A strand surface that mixes branched hydrocarbon side chains with acids and amides poses a double problem: a binder has to cover the greasy patches while replacing the water it strips from polar groups. The target here was a DUF2846 domain-containing protein from Pelomonas saccharophila, and the binder was a nanobody. All structures were predicted, and every effect described reflects a model's assessment of the interface, not an experiment.

Target: MESEAKQFVARPDVLTLYIVRSRWRDLVYRVAVSIDDGQPIQTVPNSFVRIRLSPGEHQVVLQWKDVRQVIIVRGATGSIAFLELAGSTGLFHTEYGWANVSDVDAKRKITAAHLIADLDSPT

Starting nanobody: QVQLQESGGGLVQAGGSLRLSCAASGRIYSIYRSGWYRQAPGKERELVATITSGGITNYADSVRGRFTIARDNAKNTVYLQMNSLNPEDTAVYYCNAVIRRGPGRFFWLYWGQGTQVTVSS

In silico complex, binder last:
Amino acid sequence: MESEAKQFVARPDVLTLYIVRSRWRDLVYRVAVSIDDGQPIQTVPNSFVRIRLSPGEHQVVLQWKDVRQVIIVRGATGSIAFLELAGSTGLFHTEYGWANVSDVDAKRKITAAHLIADLDSPT
Amino acid sequence: QVQLQESGGGLVQAGGSLRLSCAASGRIYSIYRSGWYRQAPGKERELVATITSGGITNYADSVRGRFTIARDNAKNTVYLQMNSLNPEDTAVYYCNAVIRRGPGRFFWLYWGQGTQVTVSS
Repeated sequence: MESEAKQFVARPDVLTLYIVRSRWRDLVYRVAVSIDDGQPIQTVPNSFVRIRLSPGEHQVVLQWKDVRQVIIVRGATGSIAFLELAGSTGLFHTEYGWANVSDVDAKRKITAAHLIADLDSPT
Repeated sequence: QVQLQESGGGLVQAGGSLRLSCAASGRIYSIYRSGWYRQAPGKERELVATITSGGITNYADSVRGRFTIARDNAKNTVYLQMNSLNPEDTAVYYCNAVIRRGPGRFFWLYWGQGTQVTVSS
């Protein structure tokens, strides 16, 4: 499962979404991620999730404390999308948010991380 | 820095109608999507209706044909017109919205505090 997921093989009937938390910029906290109105996935440092979605548009929601940051992911069947969830620390607070990441960098980070969920989402 | 406030709930007889409003205030650059959800006692929150900025609507099967979601972009307000109400529609109704707060690519999801709808037989 994890080794196959790290080959980044597209499926012809779905949009595949990878979400990664990188070790270098990642803090220790669990951060909830949900897609559309689905059940939240509790993400942990140095991990990734793979989610198979219907083609089209999806809301990907990061929740940290009372903040819910959303990024819209779009894709056709047979495509792969990548997102990075990154943390930062200020003097009196920790924040999490979606980070800009290239496909090449996302794949590198995923290869170094551990798979914690491999899901098909209902449409 | 965004607040959603529901209004229009109350007690109504079966077969009656209500219109809920959800007004968004604060730092709003644009609203991507708004929705209505409901939660009856002892049940999980469920989707009722959504509307996108392009006007695309979606309804739960249990309310299709009876409820209509609409928005007024000038007032940053979304409405839920509820017709032919029955006691099974009794719940706390919540709105949410996916909102851009500036020109960036990211949105934020906000929830209102809820408004009670009670349908008597």

Numbering is sequential, not an antibody scheme. Initially, the binder's CDR3 ran along a target strand, with Phe107 and Leu109 making backbone hydrogen bonds to target Val70 and Arg68. Binder Trp108 rested on target Gln69, while framework residues Tyr37 and Trp111 met target Asp37 and Arg68. Each candidate mutated the baseline, the best nanobody so far.

## Candidate 1

Phe106→Leu/Phe107→Asn, both in CDR3, was computed to be strongly unfavorable. Phe106 had covered target Gln69, Ile71 and Trp98, and Phe107 had covered Val70 and Ile72. No reliable pose emerged. A small amide plausibly suited the latter greasy pair poorly, though neither mutation was tested alone.

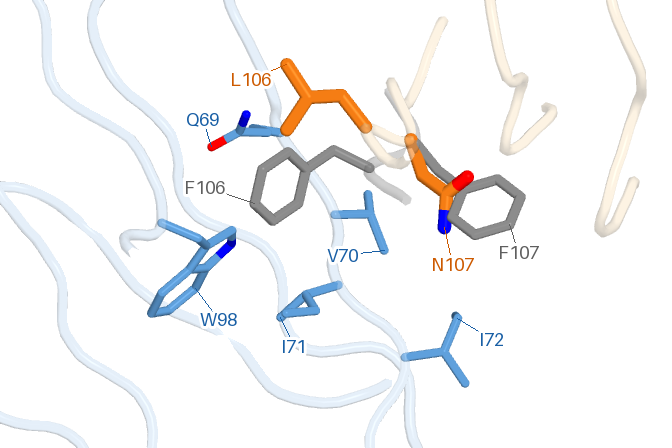
Phe106→Leu/Phe107→Asn on the baseline pose near target Val70, Ile71 and Trp98, with old side chains gray, new ones orange and target residues blue. In every panel, a dashed line is a polar contact in that particular model; a bond that most other predictions lack is treated as absent in the text.

## Candidate 2

Tyr32→Ile/Phe107→Tyr also came out strongly unfavorable, with no dependable placement. In CDR1, Tyr32 had hydrogen-bonded to target Glu57 and leaned on Ile72. Isoleucine cannot make that bond, a likelier problem than tyrosine at 107, which retains the ring.

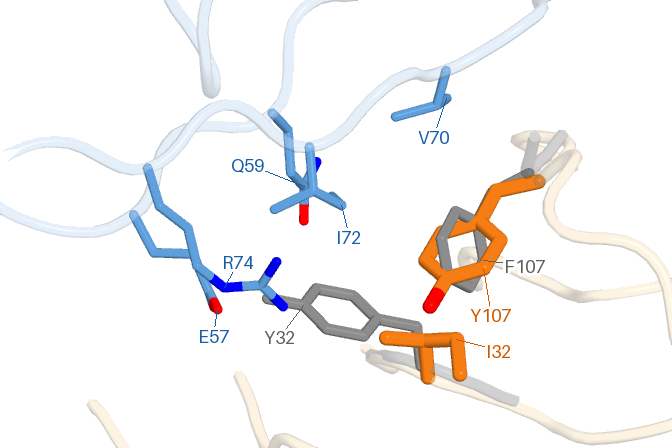
Tyr32→Ile/Phe107→Tyr on the baseline pose near target Glu57, Val70 and Ile72.

## Candidate 3

Arg33→Lys/Phe107→Met was computed to be roughly neutral, so the baseline stayed. In CDR1, lysine only grazed target Gln59, where arginine had hydrogen-bonded. Methionine preserved the backbone bond and the packing on target Val70 and Ile72, suggesting that a long nonpolar chain could replace the ring.

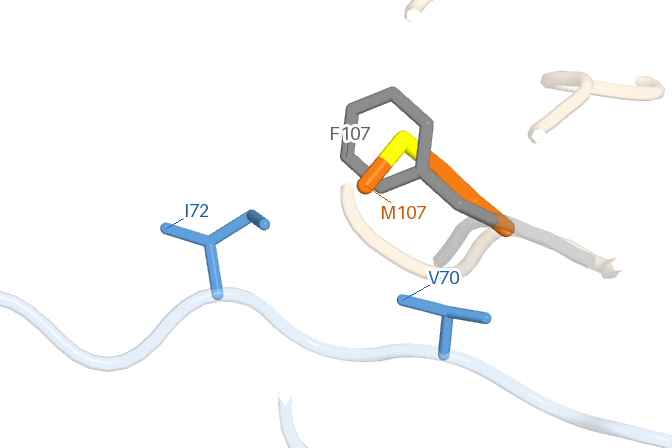
Phe107→Met beside target Val70 and Ile72.

## Candidate 4

For Phe107→Val/Leu109→Tyr, the prediction was heavily unfavorable, and the pose became uncertain. Both mutations hit the residues pairing with the target strand. Valine may have been too short, or tyrosine too bulky for leucine's place against target Val61 and Arg68.

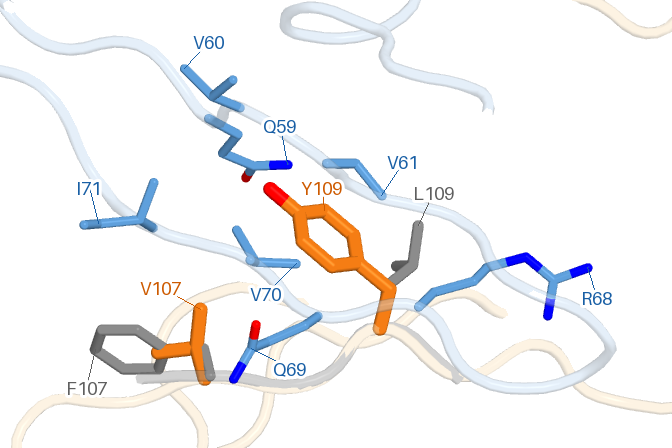
Phe107→Val/Leu109→Tyr on the baseline pose near target Val61, Arg68 and Val70.

## Candidate 5

Arg33→Thr/Phe107→Asp was calculated to be very unfavorable, and the model could not settle on a complex. Threonine probably fell short of target Gln59, while aspartate would put a charge against nonpolar Val70 and Ile72, where shedding water is costly.

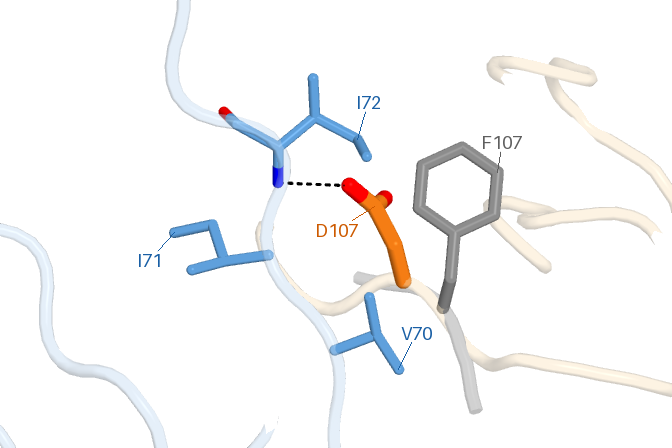
Phe107→Asp beside target Val70, Ile71 and Ile72.

## Candidate 6

Val98→Phe/Arg105→Ser, both in CDR3, was computed as sharply unfavorable. Valine had touched target Val70, and arginine had hydrogen-bonded to target Asn100. Crowding by the new ring is one possibility, but without a credible pose the cause remained open.

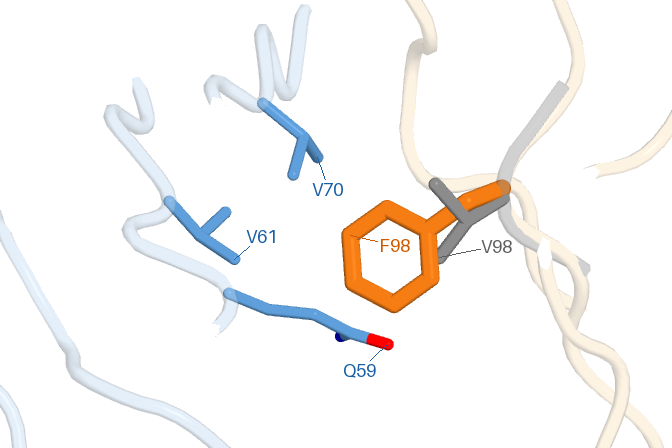
Val98→Phe on the baseline pose near target Gln59, Val61 and Val70.

## Candidate 7

Val98→Thr/Phe107→Tyr was computed to be strongly favorable and became the baseline. Threonine, shaped like valine but bearing a hydroxyl, still touched target Val70 and added a hydrogen bond to Gln59. Tyrosine kept phenylalanine's contacts. Binder Arg33 left Gln59 and now formed a salt bridge with target Asp37. This polar rearrangement may explain the gain, although the mutations' shares were not separated.

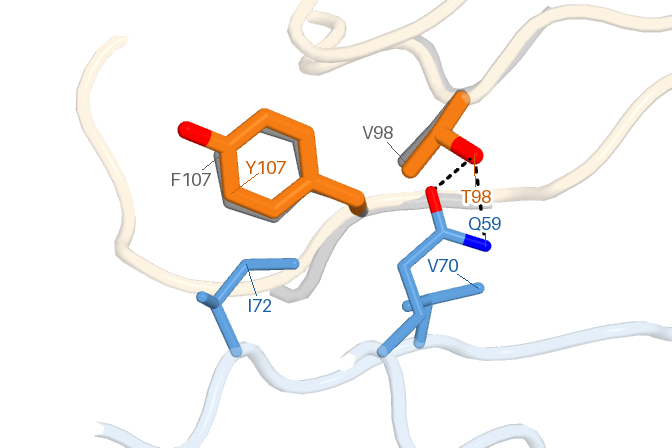
Val98→Thr/Phe107→Tyr beside target Gln59, Val70 and Ile72.

## Candidate 8

With Arg33→Glu/Phe106→Lys, the computed effect was strongly unfavorable and no convincing pose remained. Glutamate would face target Asp37 with like charge, and lysine would bring a charge to the patch around target Ile71 and Trp98. Either could have hurt.

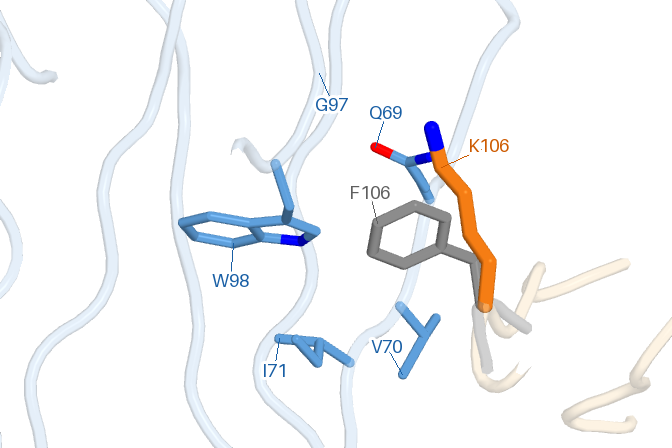
Phe106→Lys on the baseline pose near target Gln69, Ile71 and Trp98.

## Candidate 9

Tyr32→Asn/Arg33→Pro was predicted to be highly unfavorable, leaving the docking unresolved. Asparagine probably lacked tyrosine's reach toward target Glu57 and Ile72. Proline removed the charge paired with target Asp37 and may have distorted CDR1.

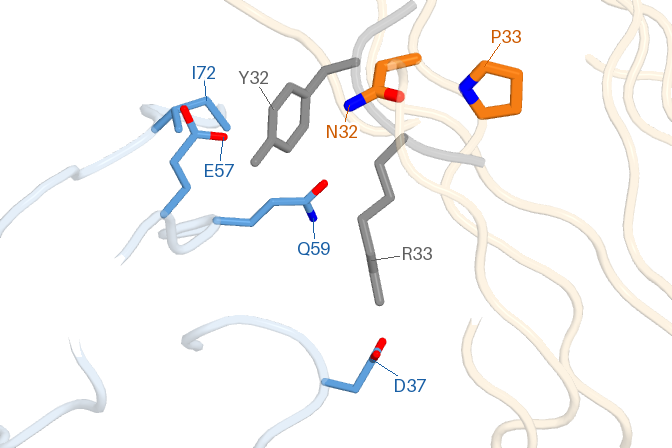
Tyr32→Asn/Arg33→Pro on the baseline pose near target Asp37, Glu57 and Ile72.

## Candidate 10

The calculation found Tyr32→Ala/Leu109→Met strongly unfavorable. Alanine made no lasting contact, giving up target Glu57 and Ile72. Methionine retained the backbone bond and packing at target Arg68 but lost Val61. Binder Arg33 regained contact with target Gln59, apparently too little to compensate.

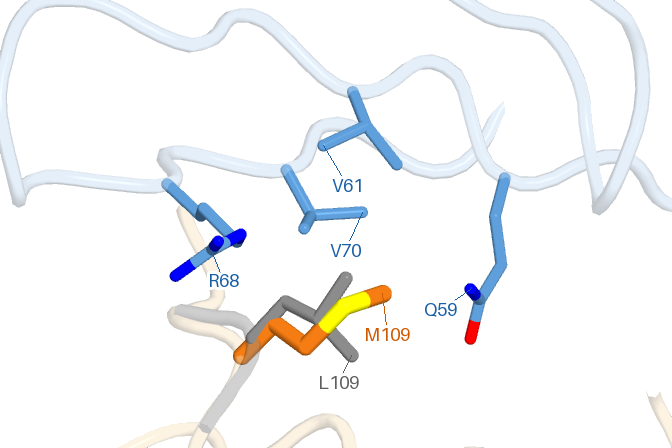
Leu109→Met beside target Val61, Arg68 and Val70.

## Candidate 11

Tyr32→Met/Arg33→Asn was likewise computed to be very unfavorable, without a trustworthy pose. Methionine has no hydroxyl for target Glu57, and asparagine has no charge for target Asp37, so CDR1 presumably lost both polar anchors.

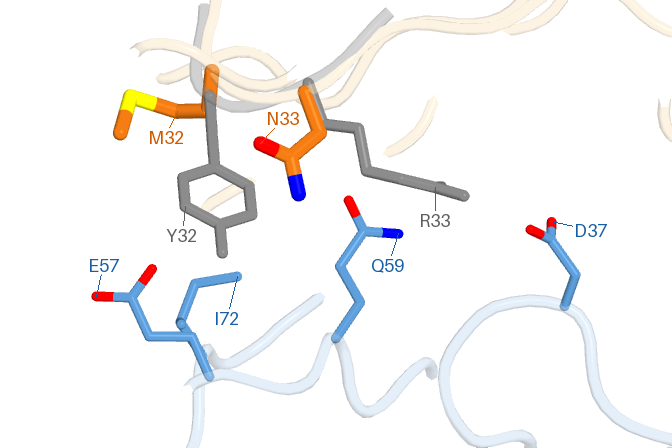
Tyr32→Met/Arg33→Asn on the baseline pose near target Asp37, Glu57 and Ile72.

## Candidate 12

Arg105→Ile/Phe106→Trp came out deeply unfavorable in the model, which found no firm placement. Isoleucine could not keep the hydrogen bond to target Asn100, and tryptophan may have been oversized for the site at Gln69, Ile71 and Trp98. The contacts did not settle the cause.

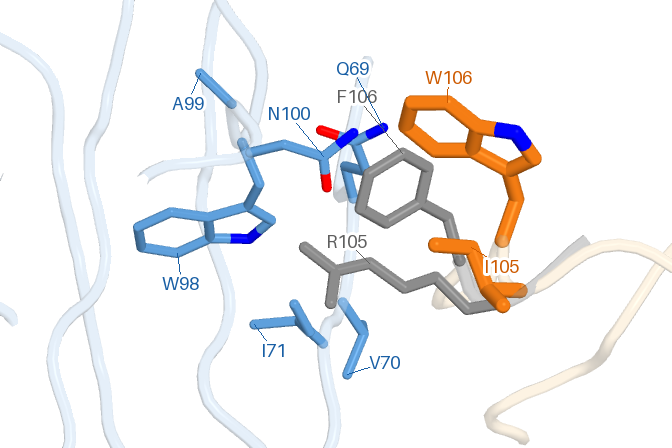
Arg105→Ile/Phe106→Trp on the baseline pose near target Ile71, Trp98 and Asn100.

## Candidate 13

Arg105→Tyr/Phe106→Leu was computed to be favorable and was carried forward. Tyrosine traded the hydrogen bond with target Asn100 for packing against Ile71, while leucine kept phenylalanine's three partners. Fuller coverage of Ile71 may have helped. Leucine's tolerance here also pointed toward Asn107 as the trouble in candidate 1.

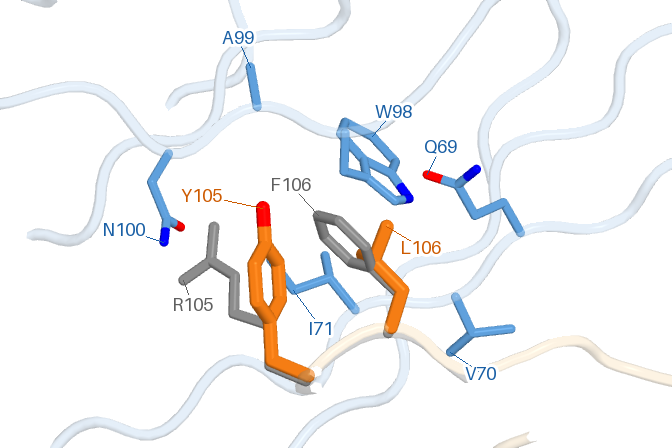
Arg105→Tyr/Phe106→Leu beside target Ile71, Trp98 and Asn100.

## Candidate 14

For Thr98→Ile/Tyr107→Lys, the computed change was strongly unfavorable, and the pose was unreliable. Isoleucine removed the hydroxyl serving target Gln59, while lysine introduced a charge where a ring had covered target Val70 and Ile72.

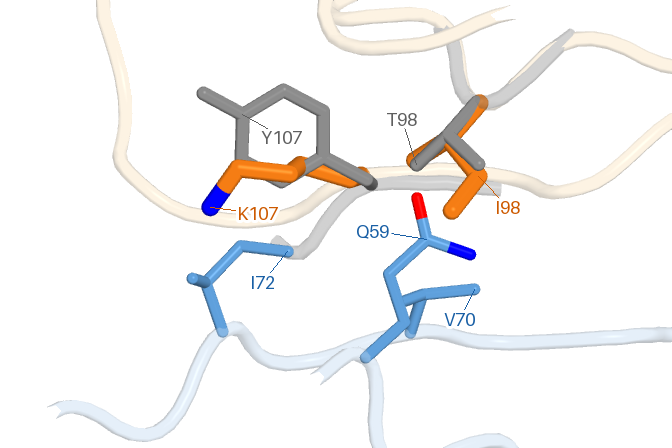
Thr98→Ile/Tyr107→Lys on the baseline pose near target Gln59, Val70 and Ile72.

## Candidate 15

Tyr32→Thr/Leu106→Asp was predicted to be severely unfavorable, yielding no well-defined complex. Threonine was probably too short to span target Glu57, Gln59 and Ile72 as tyrosine had. Aspartate resembles leucine in shape, but its charge seemed ill-suited to target Ile71 and Trp98.

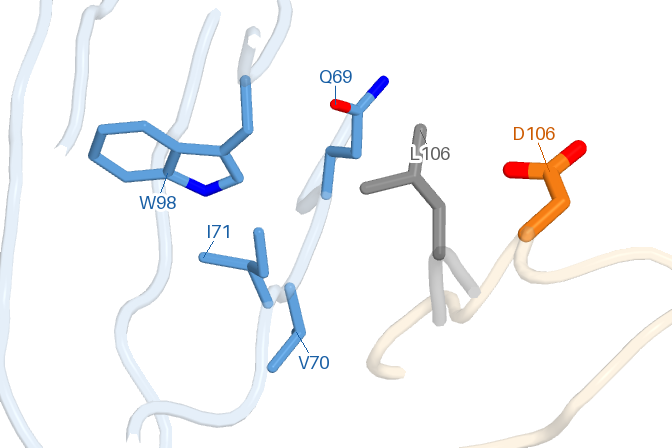
Leu106→Asp on the baseline pose near target Gln69, Ile71 and Trp98.

## Candidate 16

Thr98→Val/Leu109→Ile was computed to be strongly unfavorable. The nanobody shifted: valine lay on target Ile72 instead of Gln59 and Val70, and isoleucine moved to Val70 and Ile72, losing the backbone bond to Arg68. Binder Arg33 and Tyr37 lost their bonds to target Asp37. Since the starting pose had accommodated Val98, isoleucine's branching near the backbone may have driven the slip.

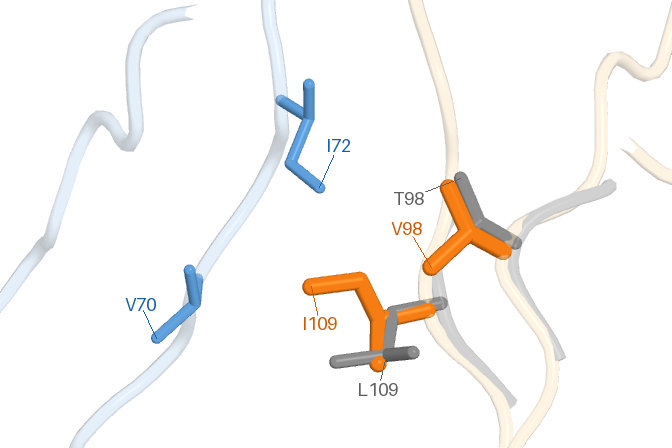
Thr98→Val/Leu109→Ile beside target Val70 and Ile72, with the old binder laid onto the new pose.

## What this target wants

Candidate 13 was the best overall, carrying Val98→Thr/Arg105→Tyr/Phe106→Leu/Phe107→Tyr. Its interface was confidently predicted and computed to be far more favorable than the starting one.

Final nanobody: QVQLQESGGGLVQAGGSLRLSCAASGRIYSIYRSGWYRQAPGKERELVATITSGGITNYADSVRGRFTIARDNAKNTVYLQMNSLNPEDTAVYYCNATIRRGPGYLYWLYWGQGTQVTVSS

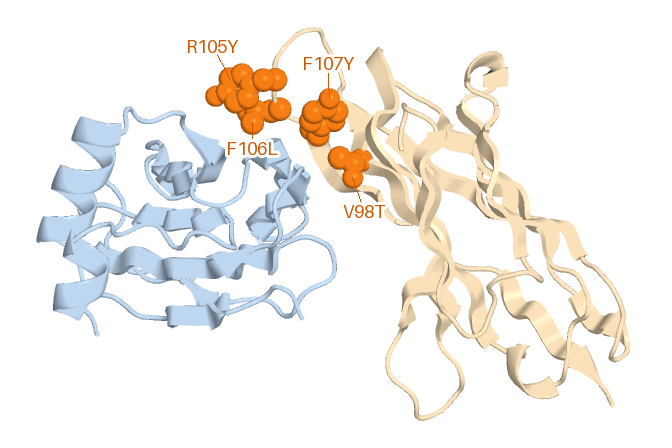
The final complex, target pale blue and binder pale orange, with side chains that differ from the start as orange spheres.

The predictions favored a CDR3 paired with the target backbone through positions 107 and 109. They favored tyrosine at 107 over target Val70 and Ile72, with phenylalanine or methionine also accommodated, and leucine at 109 against Val61 and Arg68. Binder Tyr105 with Leu106 suited the patch around target Ile71, while Trp108 and Trp111 stayed in contact but were never varied.

At the polar edge, the preferred binder offered Tyr32 to target Glu57, Thr98 to Gln59, and Arg33 and Tyr37 to Asp37. The predictions argued against charges at 106 or 107, short side chains at 107, larger hydrophobes at 98, and replacing Tyr32 or Leu109. Because mutations always came in pairs, each single-position preference remains an inference.